The target is a sulfurtransferase from Gammaproteobacteria.

Target sequence: MQNTSPMMTENLDLPEGYEDWNEQQALQTAEEEGIEMTDAHWEVVYFLRNHCKAKGASCSARHVIKALSDRFADRGGKRYLYRLFPHGPVYQACKIAGLPLPPSTTDLSFGSVH

Starting minibinder sequence: SEEEAIREVLRLFEEARRRGIVSYKKPEDFIDLYRFFRKRSKSAREAIRRLRRMLRIRERALREAAQ

Co-folded model of the target and the binder:
């Protein structure tokens, strides 16, 4: 139904559900996490989505935190990120960004309802 | 008024869709996004400003990804 044409244009291993994400889902997830989304949060979320798209489906937690810390170093790096995402910038930002959680901890189930 | 705000949101949606910034298929989904901002804003004008800023951030991210 969705694809009479096979996914022949799949140049990269897009993260699961990457194209199904939208800002409504992000805001719902942020609310569940107790986070009020600000411009700073959106900057992180969109950067993270671009990073994981470029790196493919399995992006390690170490690569994610390094990429975020480097990108936002001028704002305070890890301290800034933990201020935005108090319960873990990789965990919370990936959940809000609609990305698979890195395999570092657990990949148990959906973080939120779709 | 809220009706005026919805009109502005719809104009914003059409512009963003035409420019390829968003992929929302239904205007109702974009209006729901506005309503989410509105609940957390002091005024409709502030909600629209937040929405515009988010779209600008999204547009910048898309440009960076596309080069």
């Amino acid at each position: 139904m969705q694809n009479t044409s096979p996914m022949m244009t799949e140049n990269l291993d897009l993260p699961e559900g990457y194209e199904d994400w939208n800002e409504q889902q992000a805001l719902q997830t942020a609310e569940e996490e107790g986070i009020e989304m600000t411009d700073a949060h959106w900057e992180v979320v969109y950067f993270l989505r671009n990073h994981c798209k470029a790196k493919g489906a399995s992006c390690s937690a170490r690569h994610v935190i390094k990429a975020l810390s480097d990108r936002f170093a001028d704002r305070g790096g890890k301290r800034y990120l933990y201020r935005l995402f108090p319960h873990g910038p990789v965990y919370q930002a990936c959940k809000i960004a609609g990305l698979p959680l890195p395999p570092s901890t657990t990949d148990l189930s959906f973080g939120s309802v779709h | 008024s809220e009706e005026e705000a919805i009109r502005e949101v719809l104009r914003l949606f059409e512009e963003a869709r035409r420019r390829g910034i968003v992929s929302y298929k239904k205007p109702e989904d974009f209006i729901d996004l506005y309503r989410f901002f509105r609940k957390r804003s002091k005024s409709a004008r502030e909600a629209i400003r937040r929405l515009r800023r988010m779209l600008r951030i999204r547009e910048r991210a898309l440009r960076e990804a596309a080069q």

Every structure and binding outcome described here is a computer prediction, with nothing measured.

The first variant changes M to R at position 54, in the binder's third helix, where the methionine lies against the target's E23 and W42. The result is a large predicted loss, and the model cannot place the binder on the target with confidence. With no reliable structure the cause is uncertain, but a spot beside a tryptophan ring probably suits a flexible, nonpolar side chain better than a charged one.

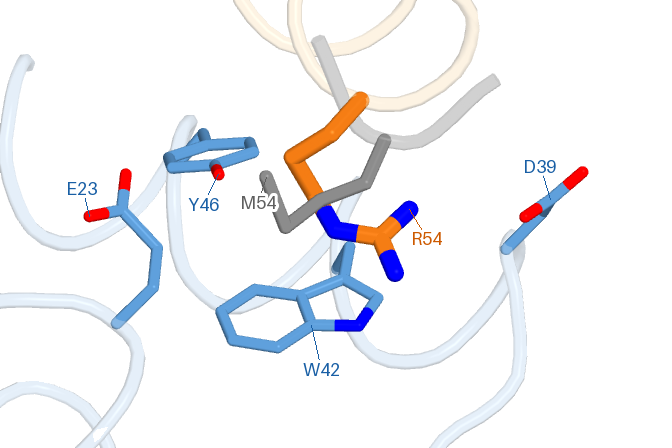
M to R at position 54 with target residues E23, D39, W42 and Y46, showing the old side chain in gray, the new one in orange and the target's residues in blue. Throughout, dashed lines are the polar contacts of just the one model drawn; some don't hold up in repeat predictions, and the text doesn't count them.

The starting design remains the parent, and the next mutation is Y to R at position 24, in a binder loop. This tyrosine rests on the target's N22 and hydrogen-bonds to E23, including its backbone. The variant ranks worse. Arginine only grazes the target's E19, and although the binder's K25 gains a salt bridge to E23, its L33 loses touch with the target's L27. The new ion pair apparently cannot replace the tyrosine's hold.

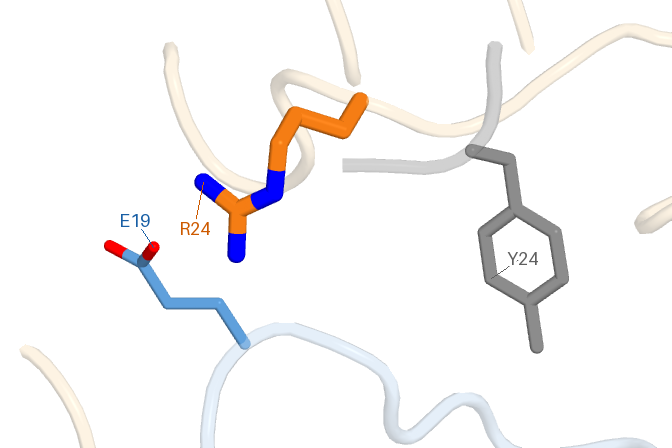
Y to R at position 24 near target E19, with the old binder superimposed on the new pose.

R58, in the third helix, forms a salt bridge with the target's E23 and leans against Y46. Changing R to E at position 58 is computed to be unfavorable. Glutamate still meets Y46 but brings a negative charge close to E23, so attraction likely gives way to repulsion. The binder's Y24 also shifts, leaving the target's N22 and E23 for Y18, E19 and R49.

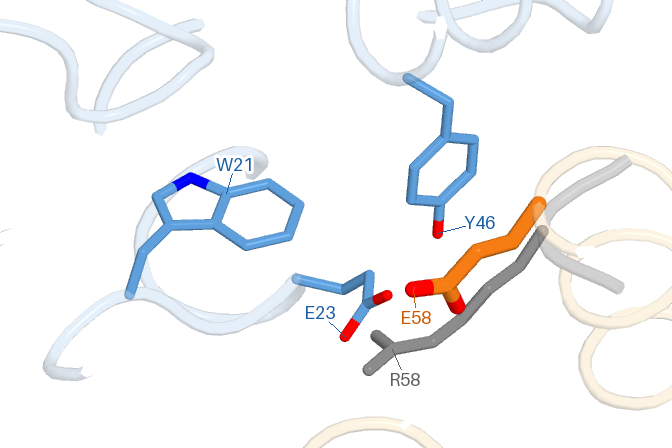
R to E at position 58, with target residues W21, E23 and Y46.

In the binder's second helix, D32 makes only glancing contact with the target's Q24. The mutation D to F at position 32 is predicted to be harmful. The ring does settle against Q24, so the contacts alone do not explain the loss. Possibly this polar edge offers too little shelter for a large hydrophobic group.

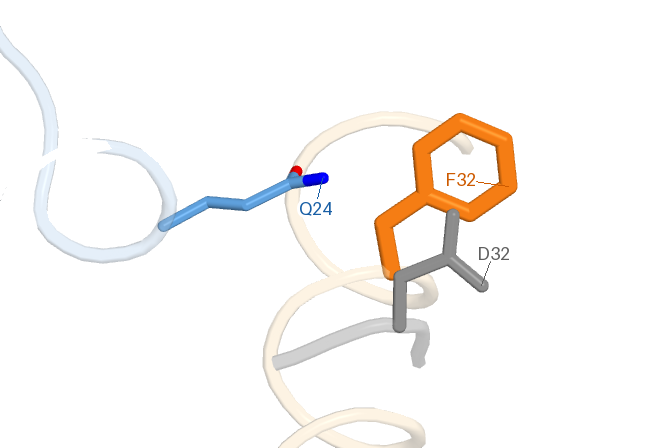
D to F at position 32, beside target Q24.

Back in the loop, Y to L at position 24 replaces the tyrosine that engages the target's N22 and E23. This variant ranks far worse. Leucine keeps the contact with N22 but has no hydroxyl, and the hydrogen bonds to E23 disappear. Nonpolar bulk alone seems insufficient here.

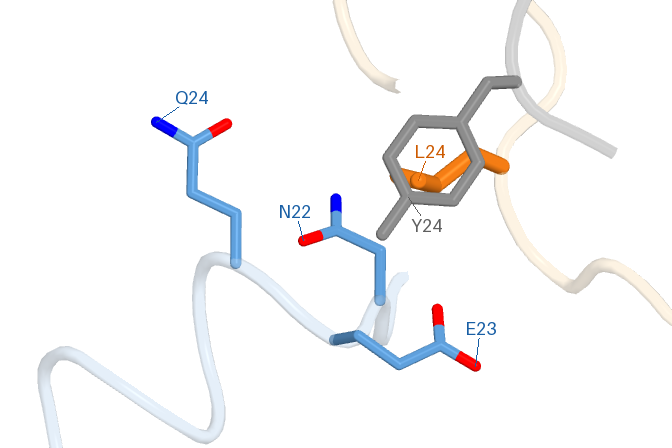
Y to L at position 24, with target residues N22, E23 and Q24.

Another variant carries D to Y at position 29, a second-helix site where the aspartate just brushes the target's Q24. The substitution is predicted to be harmless but no improvement, and it is not kept. The new tyrosine lies against the target's N22, while the binder's Y24 loses its bond to the E23 backbone and its L33 leaves L27. These changes may roughly cancel.

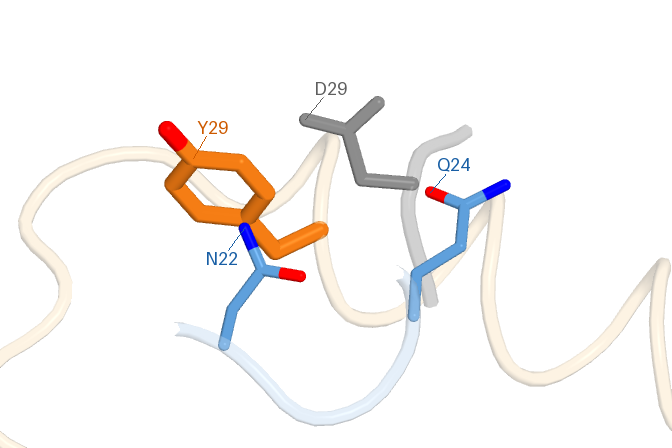
D to Y at position 29, with target residues N22 and Q24.

The binder's R53, in the third helix, both rests against the target's D39 and forms a salt bridge with it. R to V at position 53 brings a large predicted loss. Valine still touches D39, but the ion pair is gone, which suggests that the charge matters more than the contact itself.

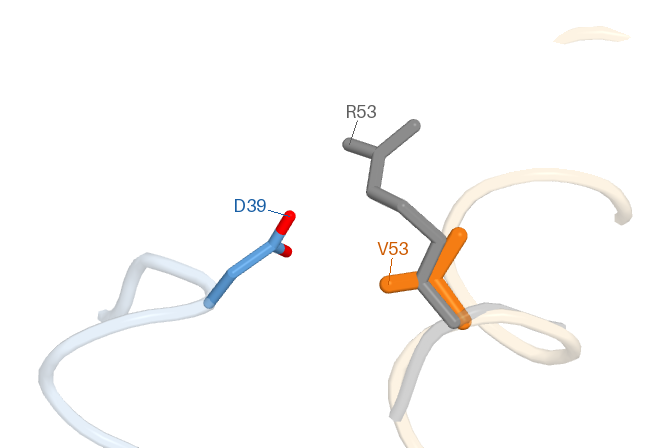
R to V at position 53, beside target D39.

The same arginine, paired with the target's D39, is next changed from R to H at position 53. This is computed to be strongly unfavorable. Histidine scarcely reaches D39, and the binder's L33 comes away from the target's L27. Shorter than arginine and mostly uncharged at neutral pH, histidine presumably lacks what valine lacked: a positive charge with enough reach.

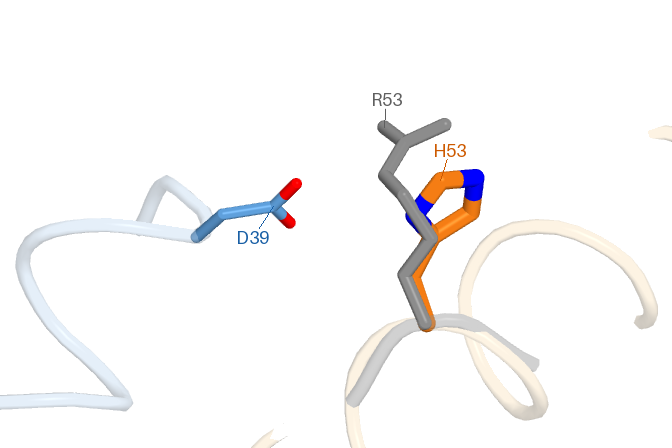
R to H at position 53, beside target D39.

One helical turn along, the binder's I57 nestles among the target's D39, W42, E43 and Y46. With I to W at position 57, the design ranks much worse. Tryptophan touches the same residues, so the identity of its partners does not account for the drop. A plausible reading is that the site fits a compact side chain and holds the broad, rigid indole poorly.

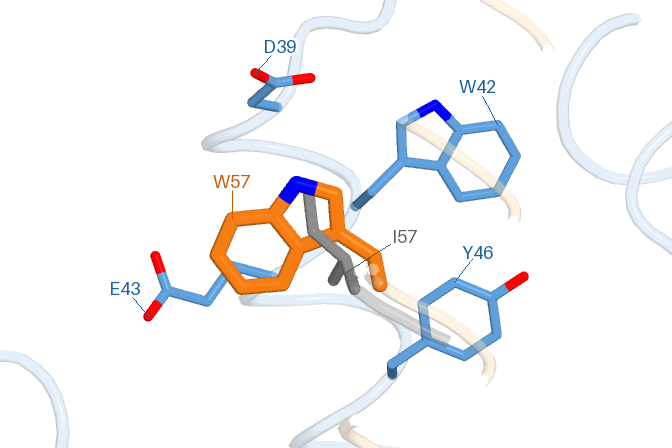
I to W at position 57, among target residues D39, W42, E43 and Y46.

Near the end of the third helix, A65 sits against the target's N50. A to S at position 65 gives a predicted loss. Serine keeps that contact and gains no hydrogen bond to the target. The reason is unclear, though serine favors a helix less than alanine does.

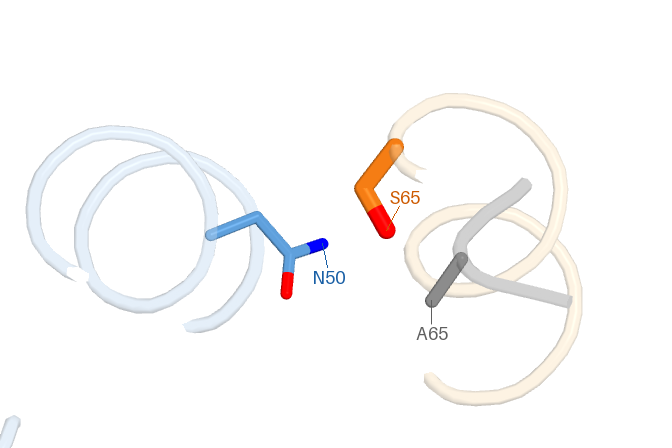
A to S at position 65, beside target N50.

The binder's A61, also in the third helix, touches the target's Y46 and makes a backbone hydrogen bond to N50. A to F at position 61 is predicted to be helpful. Phenylalanine preserves both interactions and extends to the target's E43 and F47. Its ring probably covers an aromatic patch that alanine was too small to reach. This variant becomes the parent.

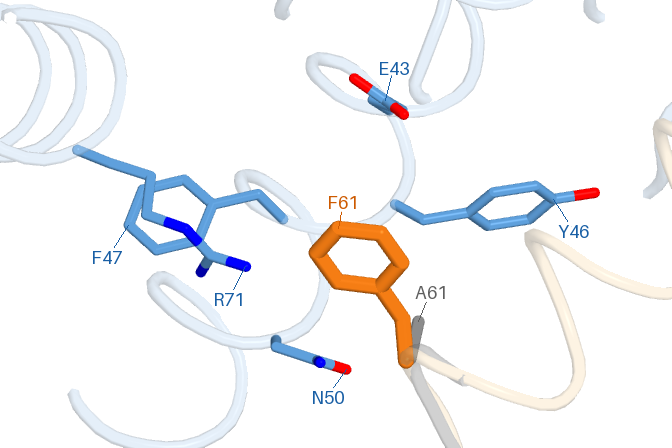
A to F at position 61, with target residues E43, Y46, F47, N50 and R71.

On this background, Y to A at position 24 removes the loop's ring and hydroxyl from the target's N22 and E23. The change is computed to be unfavorable. Alanine makes no lasting contact with the target. Arginine, leucine and alanine all forgo the tyrosine's hydrogen bonds, which is the likely common cause, although the contacts do not show why leucine's predicted loss is the largest.

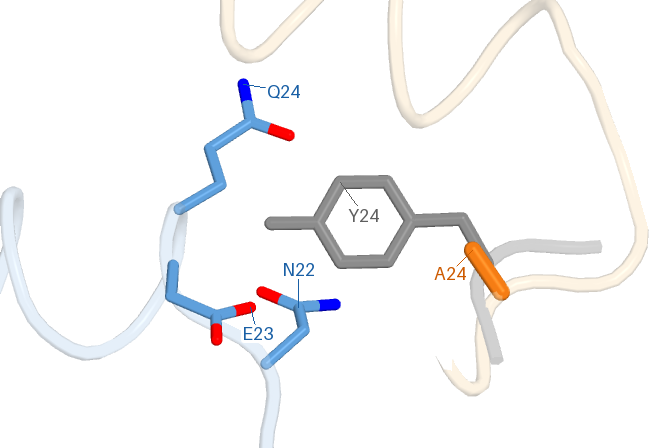
Y to A at position 24, with target residues N22, E23 and Q24.

In the current parent, the binder's R58 lies along the target's E23 and Y46 and keeps its salt bridge to E23. R to L at position 58 is predicted to be very harmful. Leucine touches both residues but cannot pair with the acid. Nearby, the binder's I57 loses the target's E43 and Y46, and its R60 loses a salt bridge to E43. Taken with the glutamate variant, this suggests that the arginine's charge helps seat the helix.

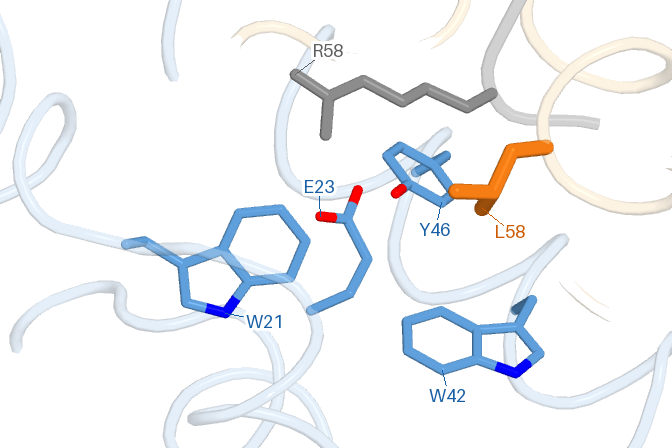
R to L at position 58, with target residues W21, E23, W42 and Y46.

The next mutation is F to I at position 36, where the second helix presents a phenylalanine to the target's L27. It yields a predicted gain. Isoleucine retains L27 and also meets the target's Q24, perhaps because a smaller aliphatic group fits this helical surface more neatly than a flat ring. The new parent carries both F61 and I36.

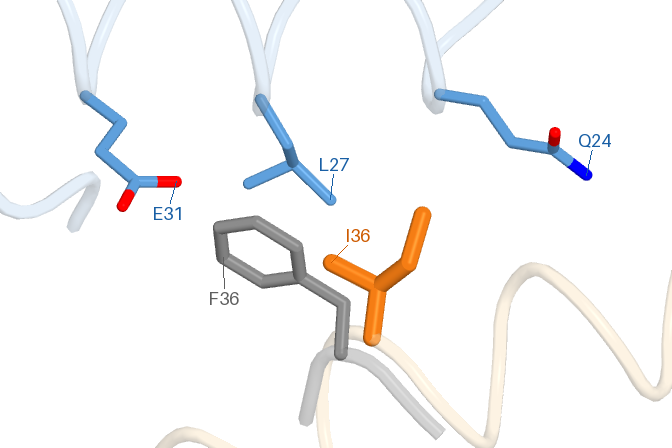
F to I at position 36, with target residues Q24, L27 and E31.

In that parent, L33 of the binder's second helix touches the target's E23. The variant with L to A at position 33 ranks better. Alanine contacts the target's Q24 instead, and its neighbors adjust: the binder's Y24 now lies against E23, K25 forms a salt bridge with D20, and D29 hydrogen-bonds to N22. Meanwhile the binder's I36 lets go of Q24, and its R40 loses a salt bridge to the target's E31. Removing bulk may let the loop and the start of the helix settle closer to their polar partners. A33 joins the parent.

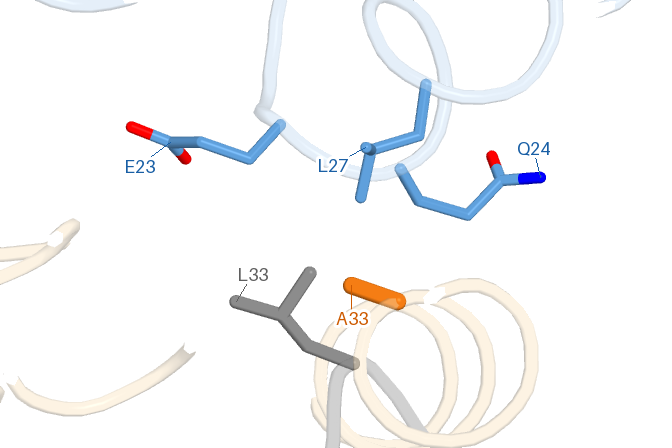
L to A at position 33, with target residues E23, Q24 and L27.

The binder's E64, late in the third helix, only skims the target's N50. E to D at position 64 is computed to be neutral and is not carried forward. The shorter aspartate has no consistent target contact, so the original touch probably contributed little.

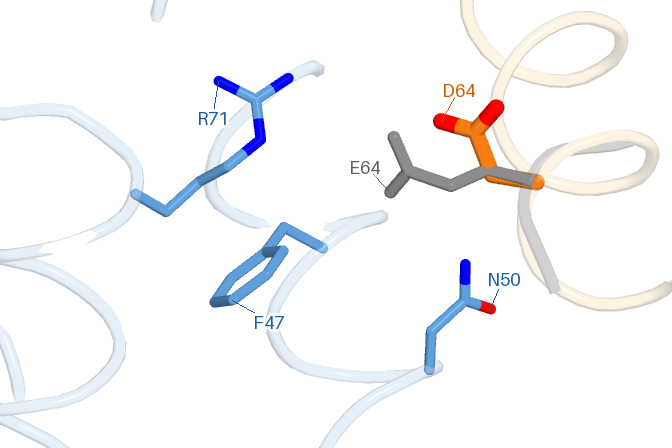
E to D at position 64, with target residues F47, N50 and R71.

F37, in the second helix, meets the target's L27 and W42. Changing F to V at position 37 leaves the predicted ranking about level, and the parent keeps its phenylalanine. Valine holds L27 but loses W42, and the binder's Y24 no longer lies against E23. In exchange, the binder's I36 reaches the target's Q28, and its R40 forms salt bridges with the target's E31 and E36. A small repositioning may compensate for the missing ring.

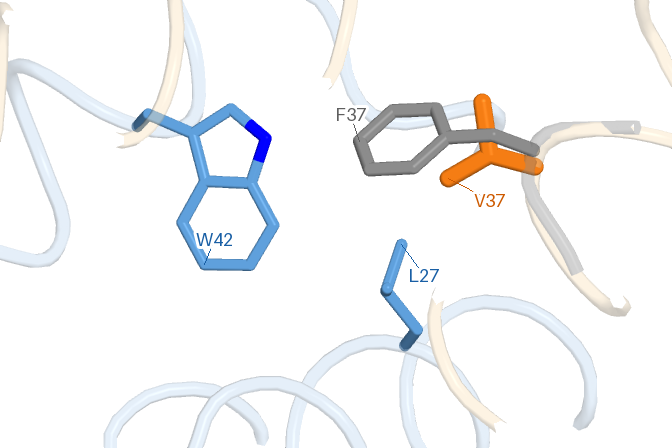
F to V at position 37, with target residues L27 and W42.

The mutation I to P at position 36 replaces the isoleucine resting on the target's L27. A large predicted loss follows. Proline still touches L27, and the binder's M54 picks up Y46, but the Y24, K25 and D29 contacts that arrived with A33 all vanish. Unlike phenylalanine or isoleucine, proline cannot donate a backbone hydrogen bond, so it likely distorts the helix that positions those residues.

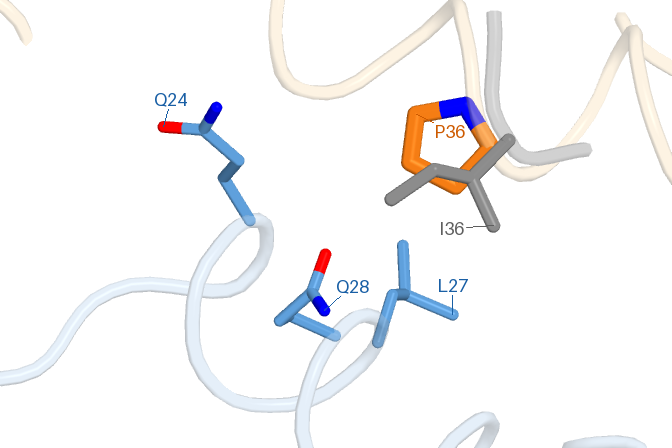
I to P at position 36, with target residues Q24, L27 and Q28.

I to E at position 57 alters the binder residue enclosed by the target's D39, W42, E43 and Y46. The variant ranks far worse. Glutamate keeps W42 and Y46 but loses D39 and E43, and a salt bridge gained between the binder's R40 and the target's E31 does not make up for it. The flanking acids probably repel the new charge. Together with the tryptophan variant, this points to a site selective for both size and nonpolar character.

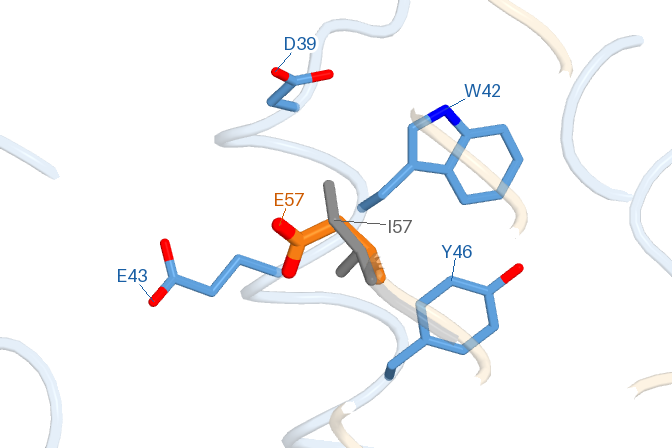
I to E at position 57, among target residues D39, W42, E43 and Y46.

The best design combines A to F at position 61, F to I at position 36 and L to A at position 33. It ranks far better than the start in predicted binding, and its interface is modelled with confidence.

Final sequence: SEEEAIREVLRLFEEARRRGIVSYKKPEDFIDAYRIFRKRSKSAREAIRRLRRMLRIRERFLREAAQ

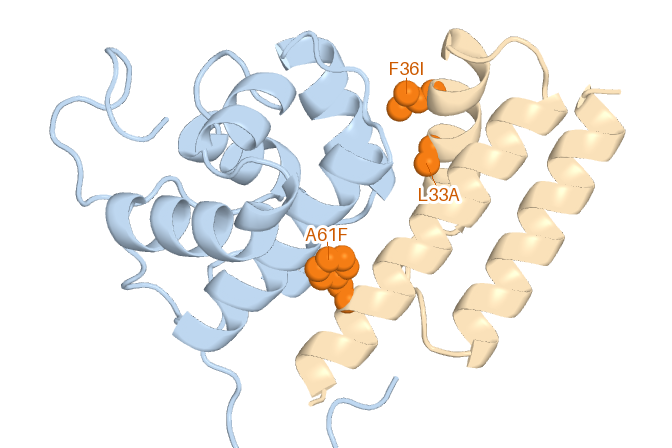
The final complex, with the target in pale blue, the binder in pale orange and the side chains that differ from the start as orange spheres.

The predictions favor a binder that covers this target's aromatic residues with well-fitted nonpolar groups and answers the surrounding acids with long, positive side chains. The third helix carries much of the interface: methionine at 54 against the target's W42, compact isoleucine at 57 by W42 and Y46, and phenylalanine at 61 across Y46 and F47. Arginines at 53 and 58 pair with the target's D39 and E23. The binder's R50 and R60 add modelled salt bridges to the target's E36 and E43, though neither was varied.

In the loop, the predictions favor tyrosine at 24, hydrogen-bonded to the target's E23. The second helix does best with modest side chains, alanine at 33 and isoleucine at 36, facing the target's Q24 and L27. Positions 29, 37 and 64 tolerate the substitutions tried. The changes to avoid, by these computations, are replacing that tyrosine or the arginines at 53 and 58, putting charge at 54 or 57, placing large rings at 32 or 57, and introducing proline at 36 or serine at 65.